The surface this binder covers is made of strands, a glycine-rich loop and a neighbouring helix, and it mixes exposed hydrophobic side chains with acidic ones. It belongs to a Knr4/Smi1-like domain-containing protein from Alteromonadales. None of the binders here has been made or tested, and all structures and binding effects are predictions.

Target sequence: MIKLLPTEYKEYLEFTKIYYGETSLDNADYFDLEPLHSIQELNDDIKINEYVPGFIAFASNGGGEIYAFNPAGEIFLLPLIGMANDTAIKVADSWQHFLNHVVST

Starting binder, an 81-residue helical minibinder: MSEEISEEEIIKNLKKRIEQLKDFIKFYRKMEERGGPRPIDFKKLYEHASRGQSEAVRERLRKIFEALAENEDLEDVIALL

Predicted complex (target, then binder):
Amino acid sequence: MIKLLPTEYKEYLEFTKIYYGETSLDNADYFDLEPLHSIQELNDDIKINEYVPGFIAFASNGGGEIYAFNPAGEIFLLPLIGMANDTAIKVADSWQHFLNHVVST
Amino acid sequence: MSEEISEEEIIKNLKKRIEQLKDFIKFYRKMEERGGPRPIDFKKLYEHASRGQSEAVRERLRKIFEALAENEDLEDVIALL
């Protein structure tokens, strides 16, 4: 499952080791990134392949929503309760787009 | 007309949402162990869980989420479902 994560995302985590922050993106603000060694467990625990096949979850907002990459590397916010393709909300075009909107403080 | 869904369909849809709620609580407990979960917003969770559901399913979900919001032990409420 880690192989499905964008290379730039894995490099960001390995280089910076910064796991939390906030963004100025619409529909997204707080994030808490899942450690790479726990990605498989996260996706198994939320049963992502049952509800939205092809997505890989990588972060949460701590309040019942999950950030996930689709197969194209676009970032969506998924509700943990009611998770489905039609409840997913796109928040960024890529990890770089997401990262460009992380607020400094 | 639009209110006539089978009891089987109501139960199926409720079971699916209850399983998702159990998965959420399990995830939330893991976040507590690591520090940093935000307080649970039960109103927001209800809005997500009830989206696209029939009125019969929404009413039952509303009662569940009200009970969860009023209780200290989420697992005890889930056990009654």
């Amino acid at each position: 499952m880690i192989k499905l994560l964008p290379t730039e995302y894995k490099e960001y985590l390995e280089f910076t080791k910064i796991y939390y922050g906030e963004t100025s993106l619409d529909n997204a603000d707080y994030f808490d990134l899942e450690p790479l060694h726990s990605i498989q467990e996260l996706n198994d625990d939320i049963k992502i392949n049952e509800y939205v096949p092809g997505f890989i979850a990588f972060a949460s907002n701590g309040g019942g929503e999950i950030y996930a990459f689709n197969p194209a590397g676009e970032i969506f916010l998924l509700p943990l309760i009611g998770m489905a393709n039609d409840t997913a909300i796109k928040v960024a075009d890529s990890w770089q787009h997401f990262l460009n909107h992380v607020v400094s403080t | 007309m639009s209110e006539e869904i089978s009891e089987e369909e109501i139960i199926k849809n409720l079971k699916k949402r209850i399983e998702q709620l159990k998965d959420f609580i399990k995830f939330y407990r893991k976040m507590e162990e690591r520090g940093g979960p935000r307080p649970i917003d039960f109103k927001k969770l209800y809005e997500h869980a009830s989206r696209g559901q029939s009125e019969a399913v929404r009413e039952r979900l509303r009662k569940i989420f009200e009970a969860l919001a009023e209780n200290e032990d989420l697992e005890d409420v889930i056990a009654l479902l």

The binder's first helix lays F24 on target G64, L80 and I81, and F27 on target L42, S60, I66 and L80. Its second helix meets target E65, P79 and I81. Mutations always refer to the binder, and each mutant is built on and compared with the current lead, initially the starting design.

With F27A/R34K, predicted affinity for the target decreases. No reliable bound arrangement emerges, so the new contacts are unknown. Alanine is probably too small to fill the hydrophobic site of binder F27, while lysine keeps the charge R34 used to pair with target E34. Their effects are not separated here.

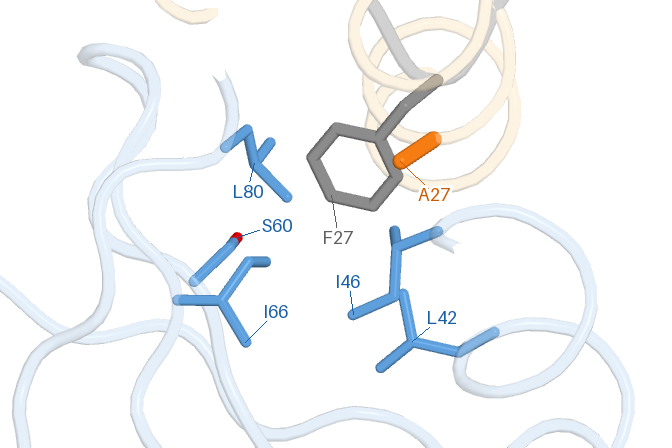
F27A beside target L42, I46, S60, I66 and L80, with the old side chain gray, the new one orange and target residues blue. In every panel, a dashed line is a polar contact in that particular model; the text follows the consensus of the predictions, so the two can differ.

H48Q/D76E is a predicted gain for binding and becomes the current lead. In the second helix, binder Q48 rests against target E65 and P79 as histidine did, and adds a hydrogen bond to E65. A flexible amide is a plausible partner for that carboxylate. Position 76, in the fourth helix, makes no lasting contact with either side chain, though its contribution cannot be excluded.

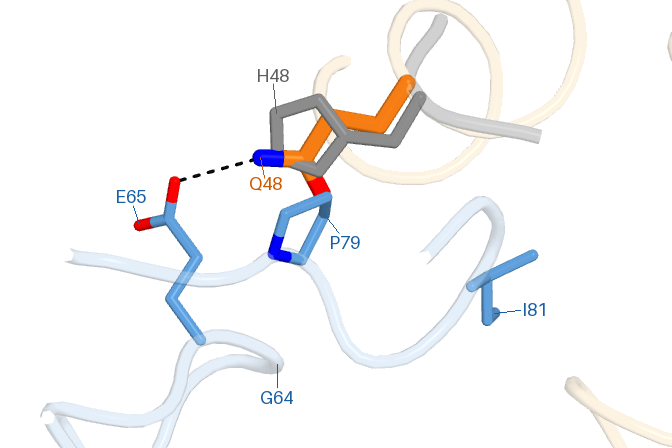
H48Q with target G64, E65, P79 and I81.

The L21M/F27M variant loses affinity in the model and is set aside. Both mutations lie in the first helix. Binder M21 still meets target I81, while M27 keeps target L42 and L80 but trades S60 and I66 for I46. A flexible chain may fill this site less well than a flat ring. The salt bridge from binder E19 to target K47 also disappears.

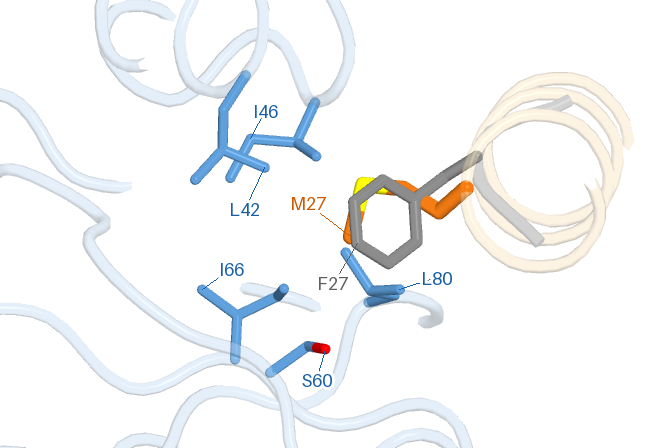
F27M with target L42, I46, S60, I66 and L80.

M31L/G36R seems to help predicted binding, and both mutations are carried forward. Binder M31, in the first helix, only grazed target S60, whereas leucine settles against target G62. In the following loop, G36 hardly reached target D32. Arginine hydrogen-bonds to D32 through a backbone contact, and both lies against and hydrogen-bonds to target Y20. Either mutation could account for the gain by extending the interface.

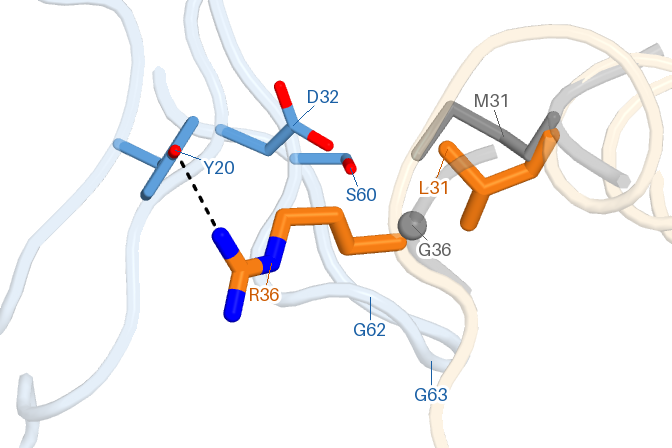
M31L/G36R with target Y20, D32, S60, G62 and G63.

Grafting F24D/R51K onto the current lead greatly loosens its predicted grip, and the mutant is dropped. Binder F24 covered target G63, G64, L80 and I81, and the loop residue R51 leaned on target T87. The mutant has no trustworthy placement on the target. Burying a carboxylate on a nonpolar surface should be costly, although the milder lysine substitution may contribute too.

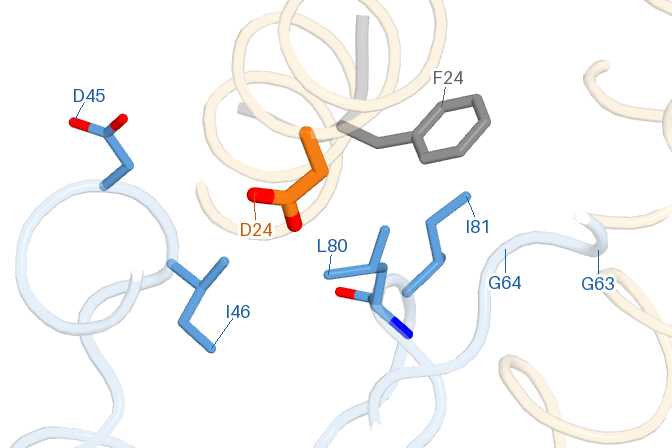
F24D with target D45, I46, G63, G64, L80 and I81.

After P37A, computed affinity increases, making this mutant the current lead. Proline and alanine alike only brush target G62. The difference appears next door, where binder R36 exchanges its backbone hydrogen bond with target D32 for close packing and a salt bridge. Removing the proline ring may let the loop position that arginine better.

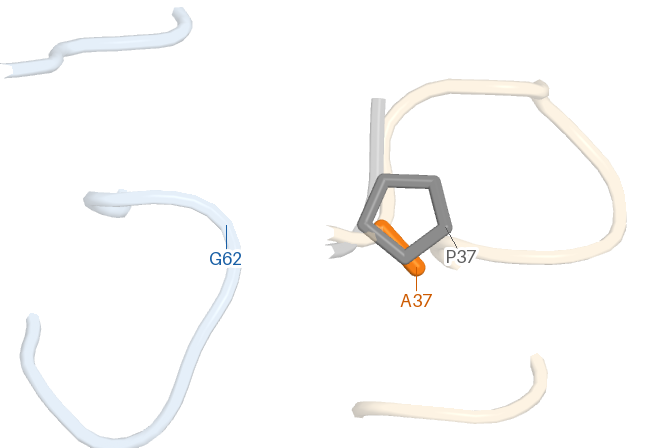
P37A next to target G62.

F24V/Q48L is a large predicted loss for binding and is not kept. Binder V24 still meets target L80 and I81 but no longer covers G63 and G64. Binder L48 lies against target G64 and P79 and cannot hydrogen-bond to E65. The binder shifts, with its K16 and Q20 leaving target Y51 and its L31 leaving target G62. Losing the ring, the amide or both may unseat it.

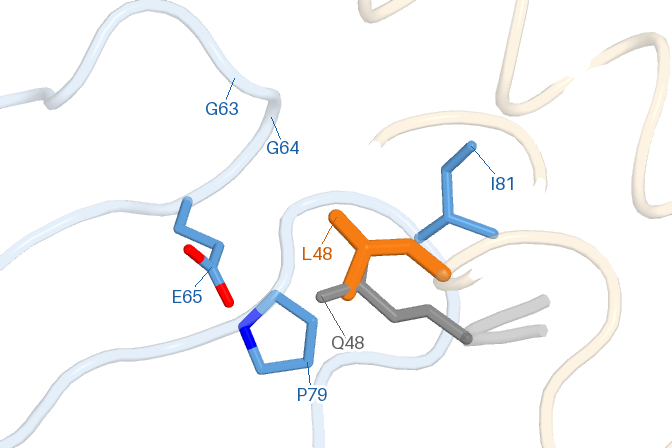
Q48L with target G63, G64, E65, P79 and I81.

The K16I/E19I variant gains predicted affinity and takes over as the current lead. Both first-helix isoleucines make only glancing contact, I16 with target Y51, where lysine lay more closely, and I19 with target K47 and Y51. Further along the helix, binder K26 gains a salt bridge to target D45. Contacts at the mutated positions do not explain the improvement.

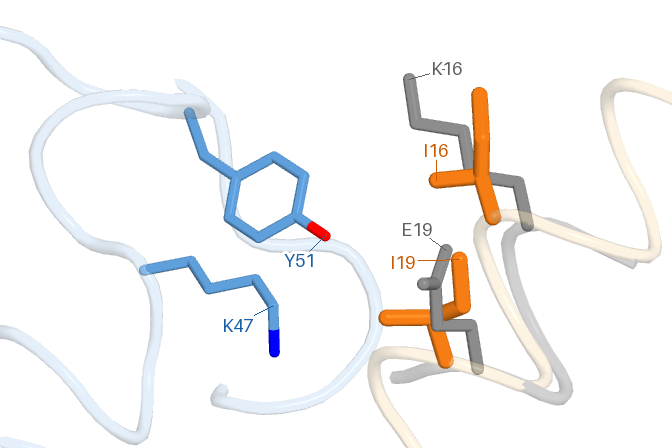
K16I/E19I with target K47 and Y51.

I10V/E70A seems not to matter for predicted binding, so the current lead stands. These positions, in the first and third helices, have no persistent contact with the target before or after, which fits their tolerance of smaller side chains.

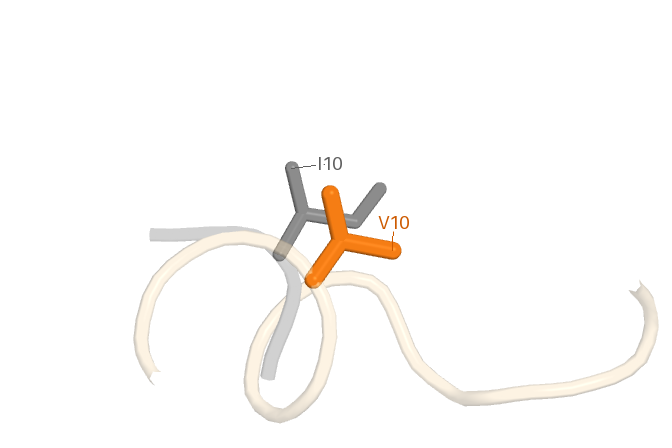
I10V, with no target residue near enough to draw.

Adding S2I/S50A leaves the modelled grip essentially unchanged, and neither mutation is retained. Position 2 near the N terminus and position 50 in the second helix stay clear of the target. Neighbouring binder A49 loses its contact with target I81 at no evident cost.

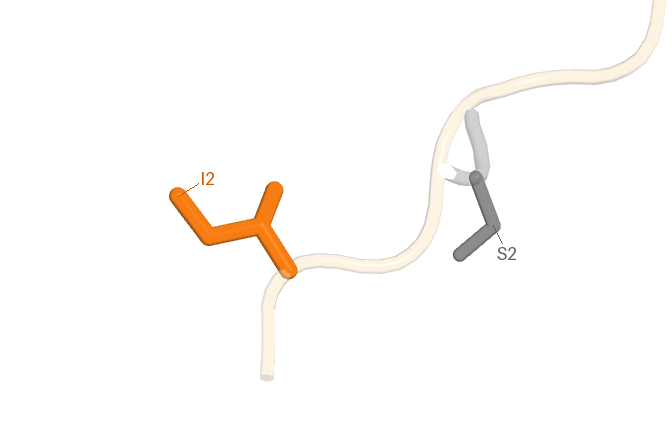
S2I, with the old binder laid onto the new pose and no target residue near enough to draw.

Following L21M/K43E, expected affinity decreases, and the current lead is unchanged. Methionine again preserves the contact with target I81. Position 43, in the second helix, has no regular partner as lysine or glutamate, but nearby binder L45 comes away from target I81. Reversing a charge near an acidic surface could be unfavourable, though no direct contact shows this.

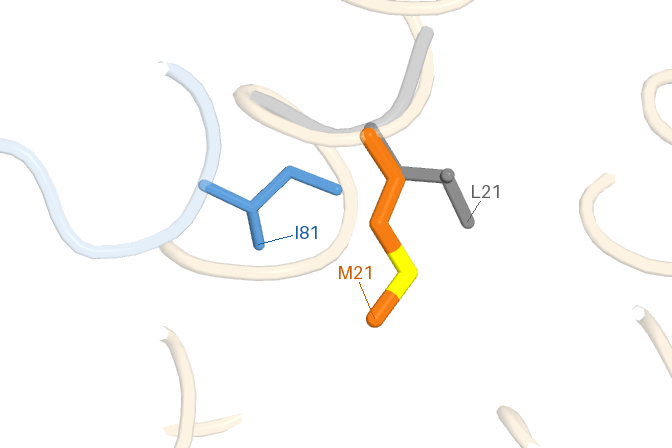
L21M beside target I81.

K26H/Q48K is a computed loss for binding and is discarded. Binder H26 scarcely reaches target D45, with which lysine formed a salt bridge. Binder K48 forms a salt bridge to target E65 but gives up P79, and binder K44 loses its own bridge to E65. The two lysines may be competing for one carboxylate.

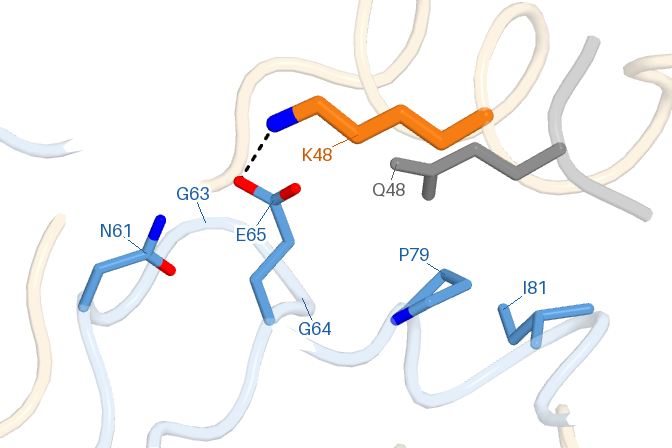
Q48K with target N61, G63, G64, E65, P79 and I81.

The R36Y/R38L variant is predicted to lose affinity and goes no further. Binder Y36 still rests on target D32 but loses the salt bridge and the contact with target Y20. Binder L38 keeps the backbone hydrogen bond to target G62 but no longer covers Y30. The loop may need the reach and charge of arginine along this aromatic, acidic edge.

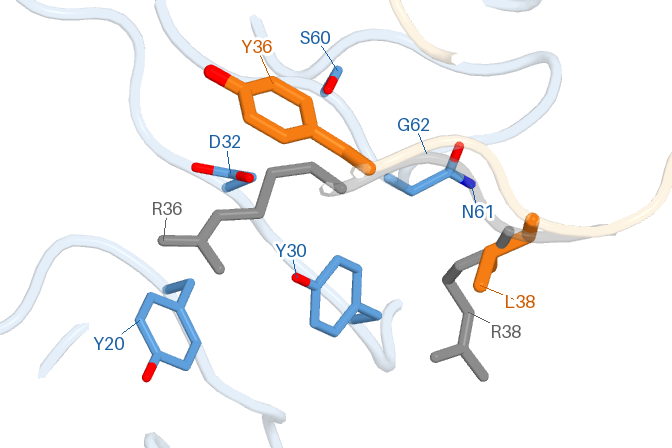
R36Y/R38L with target Y20, Y30, D32, S60, N61 and G62.

L21M/L68A seems to make no real difference to modelled binding and is not adopted. Binder M21 stays on target I81, and position 68 in the third helix makes no lasting contact with either side chain. Methionine thus looks tolerable at 21, which suggests that F27M and K43E drove the losses of the earlier mutants containing it.

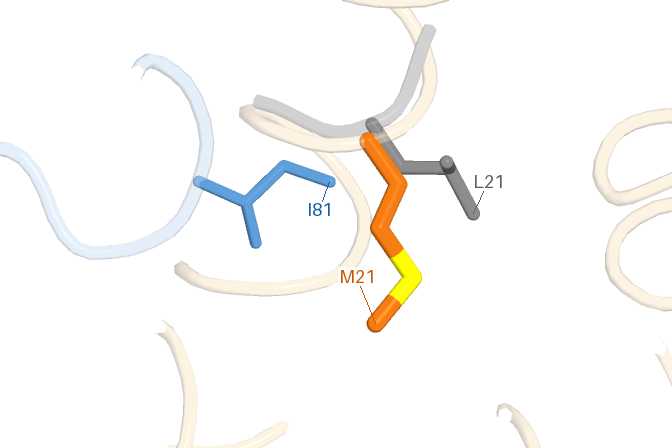
L21M against target I81.

Grafting K12A onto the current lead leaves its predicted grip about the same, and lysine stays. Neither side chain at this first-helix position engages the target. The salt bridge from binder K26 to target D45 lapses, as it did with L21M/L68A, so it appears dispensable.

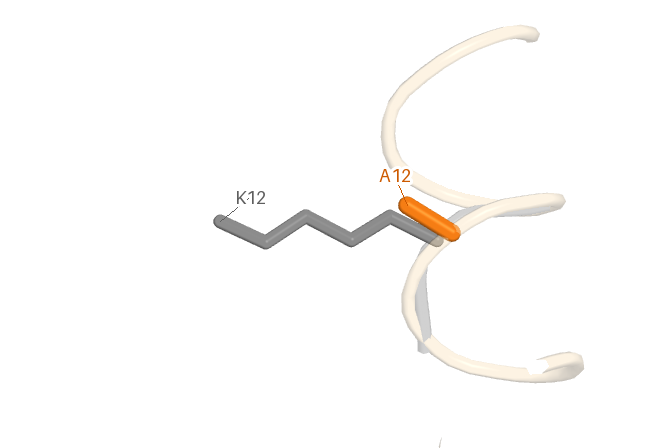
K12A, with no target residue within drawing distance.

With R17F/Q48R, modelled affinity decreases, and the mutant is rejected. In the first helix, binder F17 adds target I81 to the G82 contact that arginine had. Binder R48 forms a salt bridge to target E65, hydrogen-bonds to the backbone of target L77 and T87, and lies against P79 and I89. Meanwhile, binder Q20 and L45 both lose target I81. The bulkier side chains may win their contacts by disturbing existing packing.

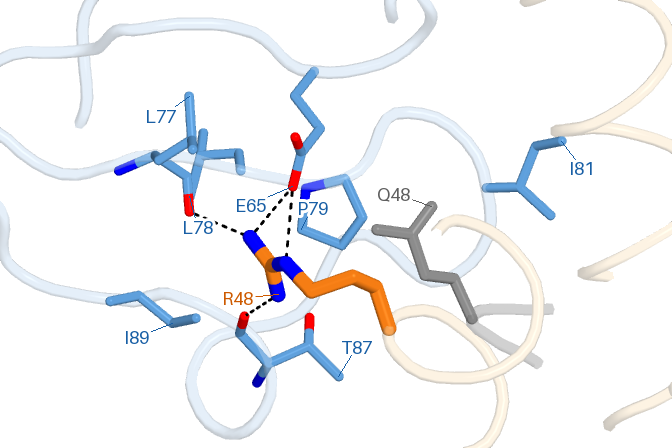
Q48R with target E65, L77, L78, P79, I81, T87 and I89.

R38L/A49S is an expected loss for binding, so the current lead holds. This time binder L38 keeps both target Y30 and G62, and S49 in the second helix still touches target I81. These contacts do not explain the loss. Both mutants containing R38L remove a positive charge and fare worse, but a hydroxyl beside the target's isoleucine could also be costly.

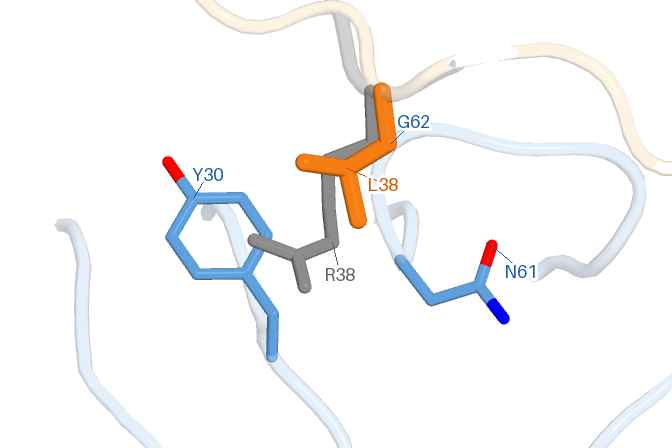
R38L with target Y30, N61 and G62.

The R34K/K44Q variant keeps its predicted affinity and does not replace the current lead. Binder positions 34 and 44 lose their salt bridges to target E34 and E65, respectively. Binder R36 picks up target E34 while leaving Y20, which may partly compensate. Since lysine is tolerated at 34 here, F27A is the likelier cause of the loss with F27A/R34K.

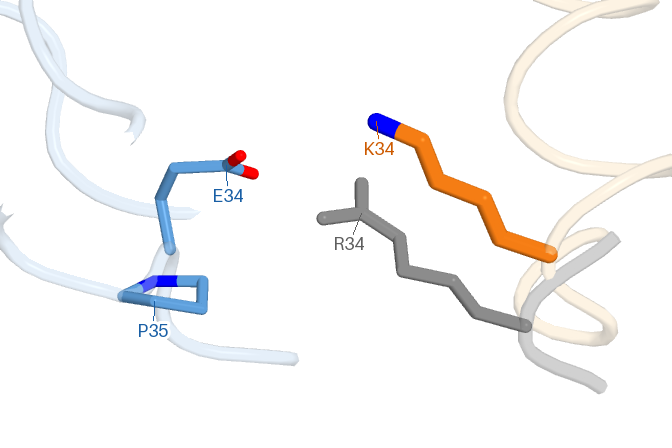
R34K with target E34 and P35.

The best design overall carries K16I/E19I/M31L/G36R/P37A/H48Q/D76E. It is predicted to bind far better than the starting design, with a confidently modelled interface.

Final binder: MSEEISEEEIIKNLKIRIIQLKDFIKFYRKLEERGRARPIDFKKLYEQASRGQSEAVRERLRKIFEALAENEDLEEVIALL

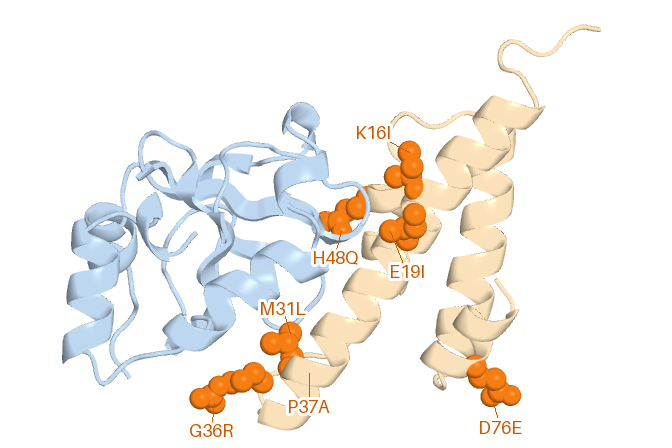
The whole final complex, with the target pale blue, the binder pale orange and side chains that differ from the start as orange spheres.

For this target, the predictions favor large aromatic side chains at binder 24 and 27, the first over target G63, G64, L80 and I81 and the second over L42, S60 and I66. Every mutant replacing either phenylalanine does worse, though each carries a second mutation. Binder Q20, L21, L45, A49 and F65 surround target I81, and mostly nonpolar packing there looks worth preserving.

At the polar margins, the predictions favor glutamine at binder 48, which both hydrogen-bonds to target E65 and covers P79, over leucine, lysine or arginine, again judged from paired mutations. They also favor leucine at binder 31 against target G62, arginines at 36 and 38 facing target D32, Y20 and Y30, and alanine rather than proline between them. Isoleucines at binder 16 and 19 help as a pair, for unclear reasons. Individual salt bridges from binder 26, 34 and 44 appear expendable. The changes to avoid are shrinking or charging the aromatic anchors, stripping the loop of its arginines, and adding contacts at the expense of the packing around target I81.